Student: The target is the potassium transporter TrkA from Streptosporangiales, possibly just one domain, and the site spans several strands and nearby loops. The binder is an antibody Fv, numbered sequentially along each chain.

Target: MEITHSTIPGTGTVHHGRTRHGEQVGVVAEESGRRTLLVYDADDPDTPAHRVVLESDEADLLAELLQSRSVADRLTEIERRLAELGLG

Starting design: VH: QVQLVQSGAEVKKPGSSVKVSCKASGGTFRFVLGSWVRQAPGQGLEYLGWIVPSAGLEKYNEKFKGRVTITADKSTSTAYMELSSLRSEDTAVYYCAREDLDDYEEEHKDYWGQGTMVTVSS VL: DVVMTQSPLSLPVTLGQPASISCRSSQSVLDAEGVLELYWFQQRPGQSPRRLIYKNSNRDSGVPDRFSGSGSGTDFTLKISRVEAEDVGVYYCMQLGHSPYTFGQGTKLEIK

The two are predicted to dock like this:
């Protein structure tokens, strides 16, 4: 997925992505931790068709559901790599 | 290459509303920040709020306590600022401005409308 | 609100001489990513404002290189290395690090 981003000063970052299937999605990442999901129609990619506002804890849960590896598994791999480097 | 043309001067009574238009011609429109700024006679600049249409977001200066509404109409390339419950201290020149958000632009530039004088008097 | 304080408020300058305008913010203007959201604008007599400098030290397209911005912390400076007649106007600093965005009071540059 190609991802671009733009900064809204003092507010946060808007990320836009196009999937390999040509669908367009976005995420507004606010400094407060709030996230807004954006879904675009193919015939109007400049205005979001749907917006879903997520508080930070809701966004964290959705991210856990979407990822292929859990945070715990990723932390375990990092700890293993640090031990290999003698930093653990 | 972007030109912003604003609607004409208005004289309003206290308690009424004004809606200023700002029509864009030329340029690209994706990932833009549209701003509204005012300047009372002989005074400095005051920021009213912004809109990012591609993200469906807007934000307002809380000083105006919900009296300001900023919208955009992509089909006519026109942005609007509405100020309600007008007071004499709202007498000012109102400017629209726009800039492209800066992630992949080689050229950084803002664009301003010519200004719209709004006079509030009884 | 972040208060932006400019000095001087009036700046008479001889043609060809340098000019320096100071801007102080009442608090940090860093955004969450550590970028200084400090901007400079010029308003010539009878005209709309125009941005000169974005994010502290970057000139907008088409802005002459005699204009430069610098600063850190809460203290910022706009410099004009050699003032030209077309530089007459009012200069504003602006912070975009915190809502609402706020301007300084303006510095009126005049040719003496």
């Amino acid at each position: 997925m190609e991802i671009t981003h733009s900064t809204i000063p003092g507010t946060g970052t808007v990320h836009h992505g196009r999937t390999r299937h040509g669908e367009q999605v976005g995420v507004v990442a606010e400094e407060s931790g709030r996230r807004t999901l954006l879904v675009y129609d193919a015939d109007d990619p400049d205005t979001p068709a749907h917006r879903v506002v997520l508080e930070s804890d809701e966004a964290d849960l959705l991210a856990e559901l979407l990822q292929s590896r859990s945070v715990a598994d990723r932390l375990t791999e990092i700890e293993r790599r640090l031990a290999e480097l003698g930093l653990g | 290459q972007v030109q912003l043309v604003q609607s004409g001067a208005e004289v309003k009574k206290p308690g009424s509303s004004v809606k200023v238009s700002c029509k864009a011609s030329g340029g690209t429109f994706r990932f833009v920040l549209g701003s509204w700024v005012r300047q009372a006679p002989g005074q400095g600049l005051e920021y009213l709020g912004w809109i990012v249409p591609s993200a469906g977001l807007e934000k307002y200066n809380e000083k105006f306590k919900g009296r300001v509404t900023i919208t955009a109409d992509k089909s006519t390339s026109t942005a609007y600022m509405e100020l309600s419950s007008l007071r004499s201290e709202d007498t000012a020149v109102y400017y629209c401005a726009r800039e492209d958000l800066d992630d992949y632009e080689e050229e950084h530039k803002d664009y301003w409308g010519q200004g719209t004088m709004v006079t509030v008097s009884s | 609100d972040v208060v932006m304080t400019q000095s001087p408020l009036s700046l008479p300058v001889t043609l060809g001489q340098p000019a320096s305008i100071s801007c102080r913010s009442s608090q940090s203007v860093l955004d969450a990513e550590g970028v200084l959201e400090l901007y400079w604008f010029q308003q010539r007599p009878g005209q709309s404002p125009r941005r000169l400098i974005y994010k502290n030290s970057n000139r907008d397209s088409g802005v002459p290189d005699r204009f430069s911005g610098s600063g850190s912390g809460t203290d910022f400076t706009l410099k004009i290395s050699r003032v030209e007649a077309e530089d007459v106007g009012v200069y504003y600093c602006m912070q975009l690090g915190h809502s609402p965005y706020t301007f300084g009071q303006g510095t009126k540059l005049e040719i003496k």

How is each substitution judged?

Tutor: Every structure and outcome here comes from computational prediction, with no assay behind it.

Student: What does heavy-chain F31->S do in the first round?

Tutor: It is computed to be neutral, so the starting design remains the running best. The CDR-H1 ring rests against target H16, whereas serine hydrogen-bonds to target S6, perhaps an even trade.

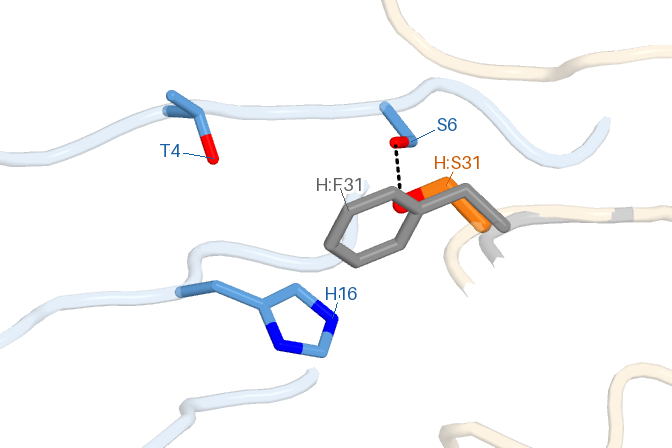
Heavy-chain F31->S near target T4, S6 and H16, with the old side chain gray, the new one orange and target residues blue. In every panel, a dashed line is a polar contact in that particular model; the text counts only contacts that most of the models share.

Student: And light-chain E33->I?

Tutor: Also neutral in the prediction, and not kept. This CDR-L1 glutamate only grazes target T13, and isoleucine finds no lasting partner.

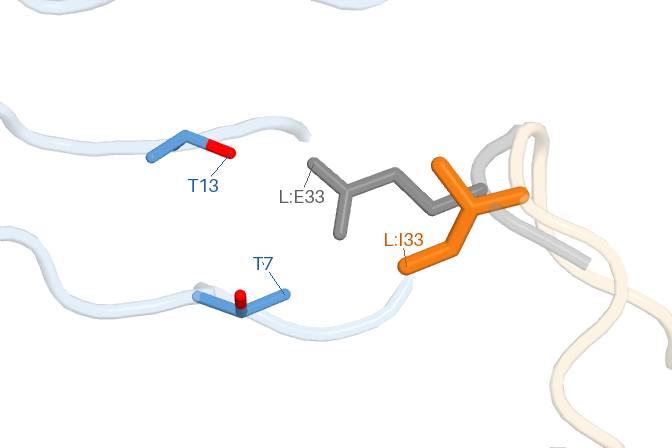
Light-chain E33->I beside target T7 and T13.

Student: What about heavy-chain S54->K + Y104->D?

Tutor: The pair is computed to be favorable and becomes the running best. In CDR-H2, lysine keeps serine's backbone hydrogen bond to target Y40 and adds packing against target H16, Y40 and D46. A long, positive side chain plausibly suits aromatic rings beside an acid. In CDR-H3, aspartate gives up tyrosine's contact with target T4.

Elsewhere, heavy-chain F31 gains target S6 and V14, while heavy-chain R30 loses its bond to target Q24 and heavy-chain D103 leaves target H5 and S6. Neither substitution can take the credit alone.

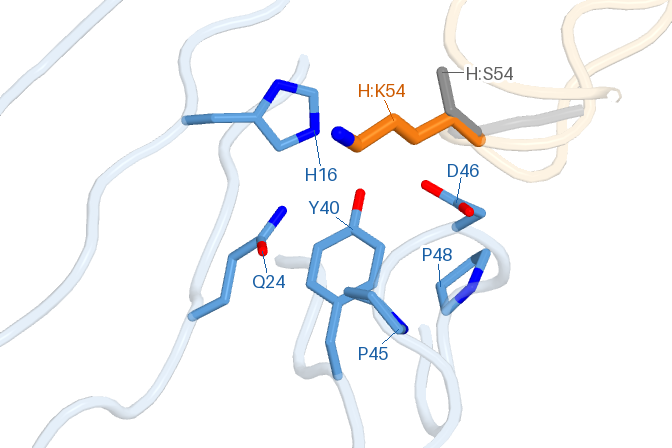
Heavy-chain S54->K among target H16, Y40 and D46.

Student: How does heavy-chain F31->Y + light-chain L96->F fare?

Tutor: That round is computed to be unfavorable, and both are dropped. Tyrosine keeps the ring's packing and adds hydrogen bonds to target H16 and Y40. In CDR-L3, phenylalanine meets target P9 and G10 as leucine does. New hydrogen bonds to the target backbone form elsewhere, but heavy-chain K54 loses target H16 and heavy-chain A55 loses target V14. The lost packing may outweigh the new bonds, though this round cannot separate the two substitutions.

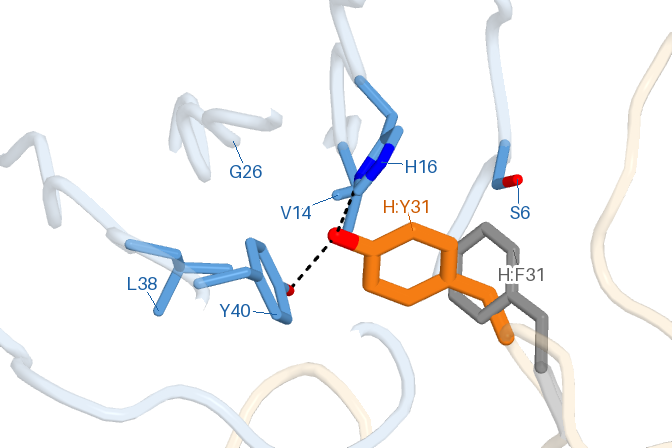
Heavy-chain F31->Y with target S6, V14, H16 and Y40.

Student: What happens with light-chain E37->W?

Tutor: It is computed to be favorable and joins the running best. Glutamate in CDR-L1 lies against target P9, while tryptophan covers both T7 and P9 on the target. A broad ring probably matches proline's nonpolar surface better than a charged group does.

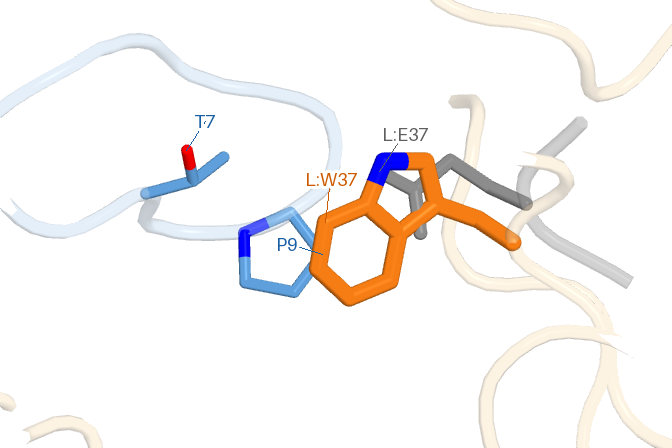
Light-chain E37->W next to target T7 and P9.

Student: And heavy-chain G56->E?

Tutor: No real change is predicted, so glycine stays. Glutamate exchanges a backbone hydrogen bond to target R51 for packing against target T47 and P48. Hydrogen bonds to the target backbone appear elsewhere as heavy-chain K54 and A55 lose packing, so the effects may cancel.

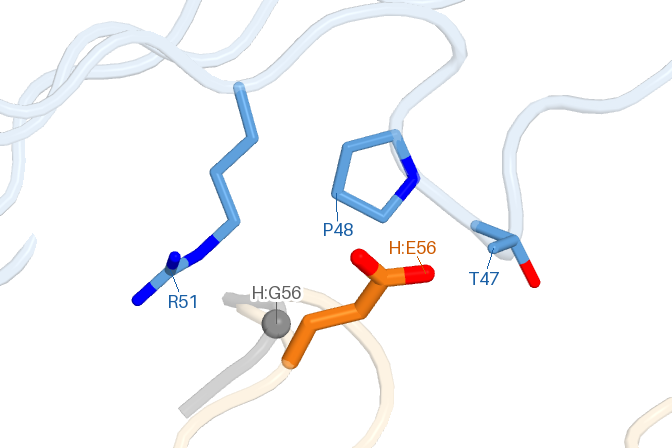
Heavy-chain G56->E near target T47, P48 and R51.

Student: What does heavy-chain A55->V do?

Tutor: Valine is computed to be favorable and is carried forward. Alanine reaches only target V14. Valine meets target V14, V28 and L38, and its backbone hydrogen-bonds to target R51. Its branched side chain seems to fill this hydrophobic patch on the strands more fully. Light-chain E33 also gains a hydrogen bond to target H5.

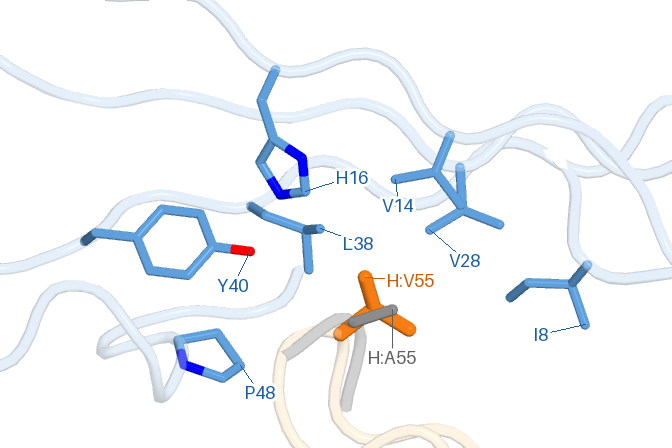
Heavy-chain A55->V among target V14, V28 and L38.

Student: How about heavy-chain K54->L + light-chain W37->R?

Tutor: Together they are computed to be strongly unfavorable, and the running best stands. Leucine retains contact with target Y40 and D46, but loses lysine's packing against target H16 and its salt bridge to target D46. Arginine still touches target T7 and P9, yet puts a charge where the broad ring sat. Either change, or both, could be responsible.

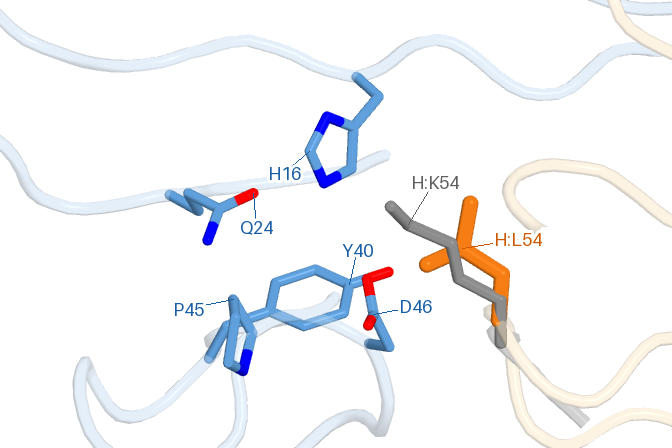
Heavy-chain K54->L beside target H16, Y40 and D46.

Student: What about light-chain L96->F by itself?

Tutor: Alone, it is computed to be unfavorable, so leucine stays. Both residues lie against target P9 and share a backbone-to-backbone hydrogen bond with target G10, so the local contacts don't explain it. The cost may be indirect: heavy-chain W50 gains packing with target T11, but hydrogen bonds vanish from heavy-chain K59 to target T11 and from light-chain E33 to target H5.

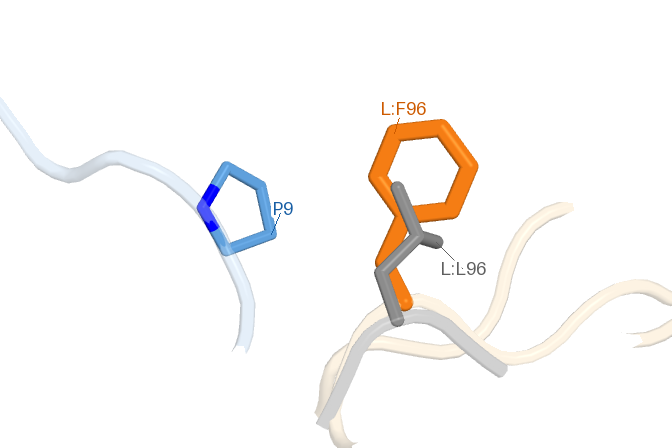
Light-chain L96->F against target P9.

Student: And light-chain V35->T?

Tutor: The computed effect is neutral, and valine remains. Neither residue holds a stable contact with the target.

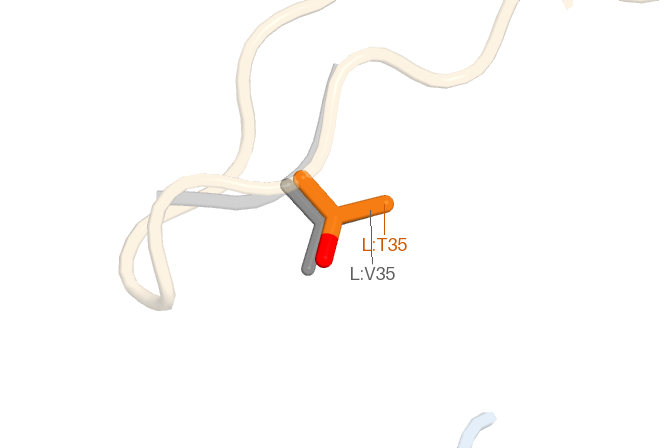
Light-chain V35->T, with no target residue near enough to draw.

Student: What comes of heavy-chain G56->A + light-chain Y101->R?

Tutor: This combination is computed to be unfavorable and is set aside. Glycine now only skims target P48 and R51. Alanine gains a backbone hydrogen bond to target R51, but heavy-chain V55 loses its own. In CDR-L3, tyrosine presses against target P9 and hydrogen-bonds to its backbone, whereas arginine hardly reaches it. Heavy-chain V52 also leaves target I8. Losing the hold on the proline is a plausible cause, though it isn't isolated.

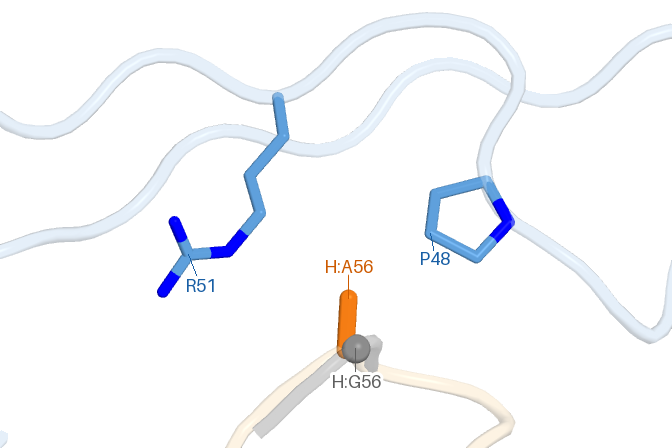
Heavy-chain G56->A near target P48 and R51.

Student: What does heavy-chain V55->S give?

Tutor: Serine is computed to be strongly unfavorable, so valine is retained. Contact with target V14, V28 and L38 becomes marginal, and the backbone bond to target R51 goes, as does the bond from light-chain E33 to target H5. A small polar group presumably leaves the hydrophobic patch poorly covered.

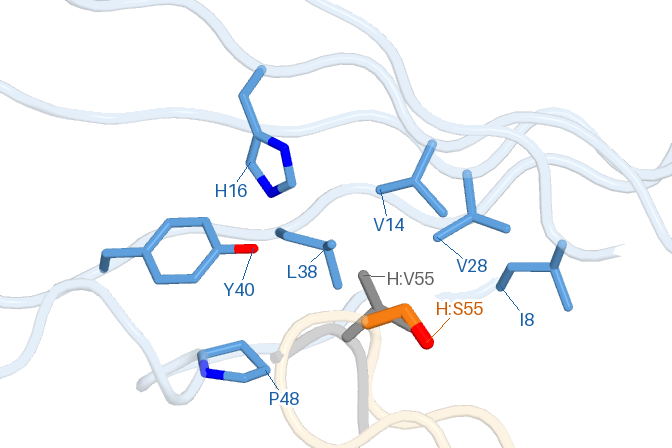
Heavy-chain V55->S with target I8, V14, V28 and L38.

Student: And heavy-chain F29->H?

Tutor: It comes out level in the prediction and isn't adopted. Phenylalanine merely brushes target D46 and histidine makes no consistent contact, so little seems at stake.

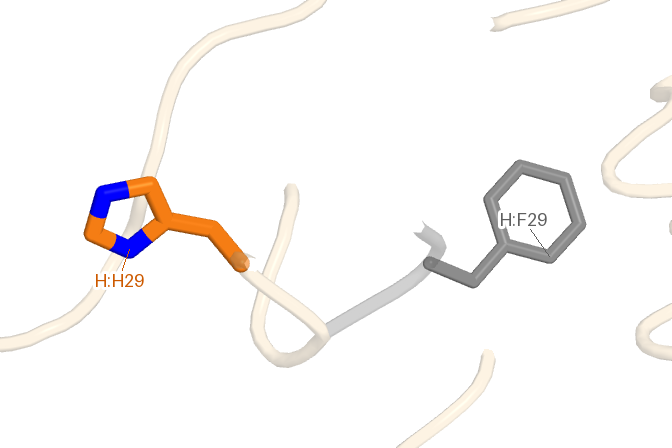
Heavy-chain F29->H, with the old binder laid onto the new pose and no target residue close enough to draw.

Student: How does heavy-chain F29->L + W50->Y do?

Tutor: The round is computed to be neutral, and neither is kept. Leucine has no stable target partner. Tyrosine preserves tryptophan's packing against target I8 and hydrogen-bonds to target T11, while heavy-chain K59 loses its bond to that threonine. New salt bridges, from heavy-chain R30 to target D46 and heavy-chain K59 to target E30, bring no evident net gain.

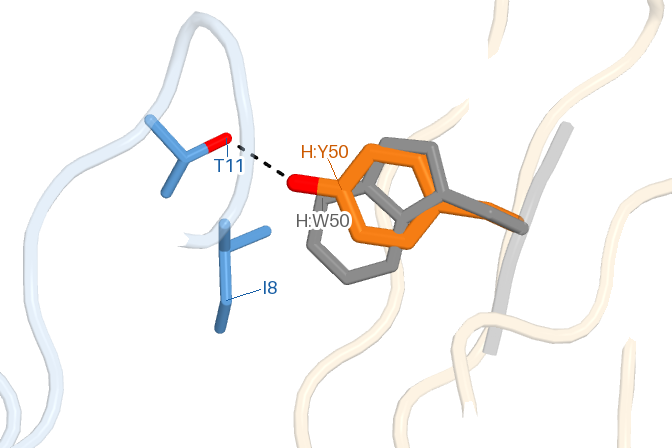
Heavy-chain W50->Y beside target I8 and T11.

Student: What about heavy-chain V55->F?

Tutor: Phenylalanine is computed to be unfavorable, and valine stays. The ring keeps target V14 and L38 but loses target V28 and the backbone bond to target R51. Heavy-chain F31 also loses its packing against target S6, V14 and H16, suggesting that the larger ring crowds the site.

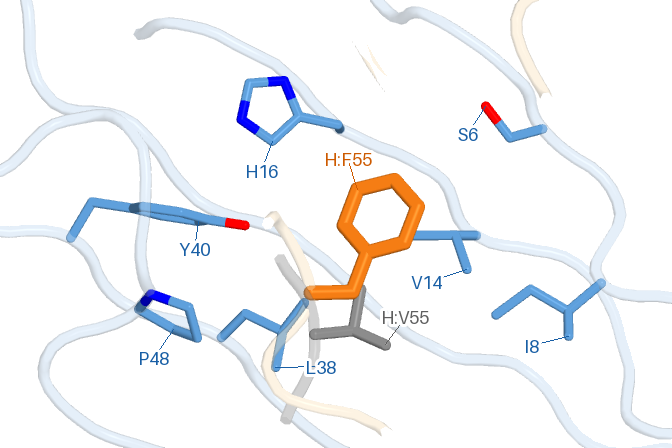
Heavy-chain V55->F among target S6, V14, H16 and L38.

Student: Which design is best overall?

Tutor: The one carrying heavy-chain S54->K + A55->V + Y104->D and light-chain E37->W. It is computed to be far more favorable than the start, with a confidently predicted interface.

Final design: VH: QVQLVQSGAEVKKPGSSVKVSCKASGGTFRFVLGSWVRQAPGQGLEYLGWIVPKVGLEKYNEKFKGRVTITADKSTSTAYMELSSLRSEDTAVYYCAREDLDDDEEEHKDYWGQGTMVTVSS VL: DVVMTQSPLSLPVTLGQPASISCRSSQSVLDAEGVLWLYWFQQRPGQSPRRLIYKNSNRDSGVPDRFSGSGSGTDFTLKISRVEAEDVGVYYCMQLGHSPYTFGQGTKLEIK

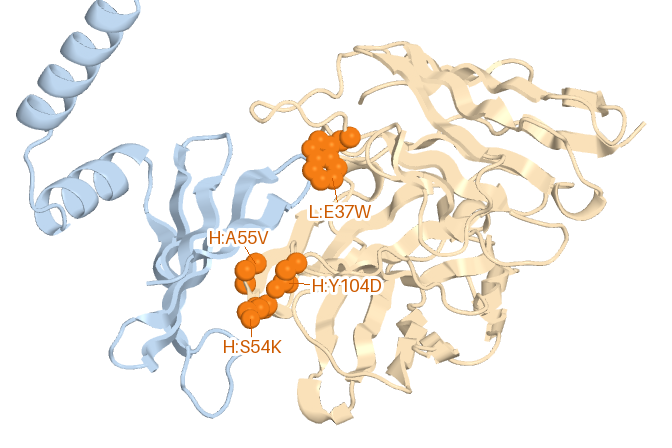
The whole final complex, with the target pale blue, the binder pale orange and side chains that differ from the start as orange spheres.

Student: So what does this target want from a binder?

Tutor: The predictions favor a medium-sized hydrophobic residue at heavy-chain 55, against target V14, V28 and L38, where valine outdoes alanine, serine and phenylalanine. They also favor surrounding target P9 with light-chain W37, L96 and Y101, and reaching target H16, Y40 and D46 with a long, positive residue at heavy-chain 54. Support for light-chain Y101 and heavy-chain K54 comes only from paired substitutions. Heavy-chain 50 appears to accept either tryptophan or tyrosine against target I8.

The predictions argue against small polar or bulky residues at heavy-chain 55, phenylalanine at light-chain 96, and probably charged side chains beside target P9. Substitutions at the fringe make little difference, and extra hydrogen bonds do not by themselves mean better predicted binding.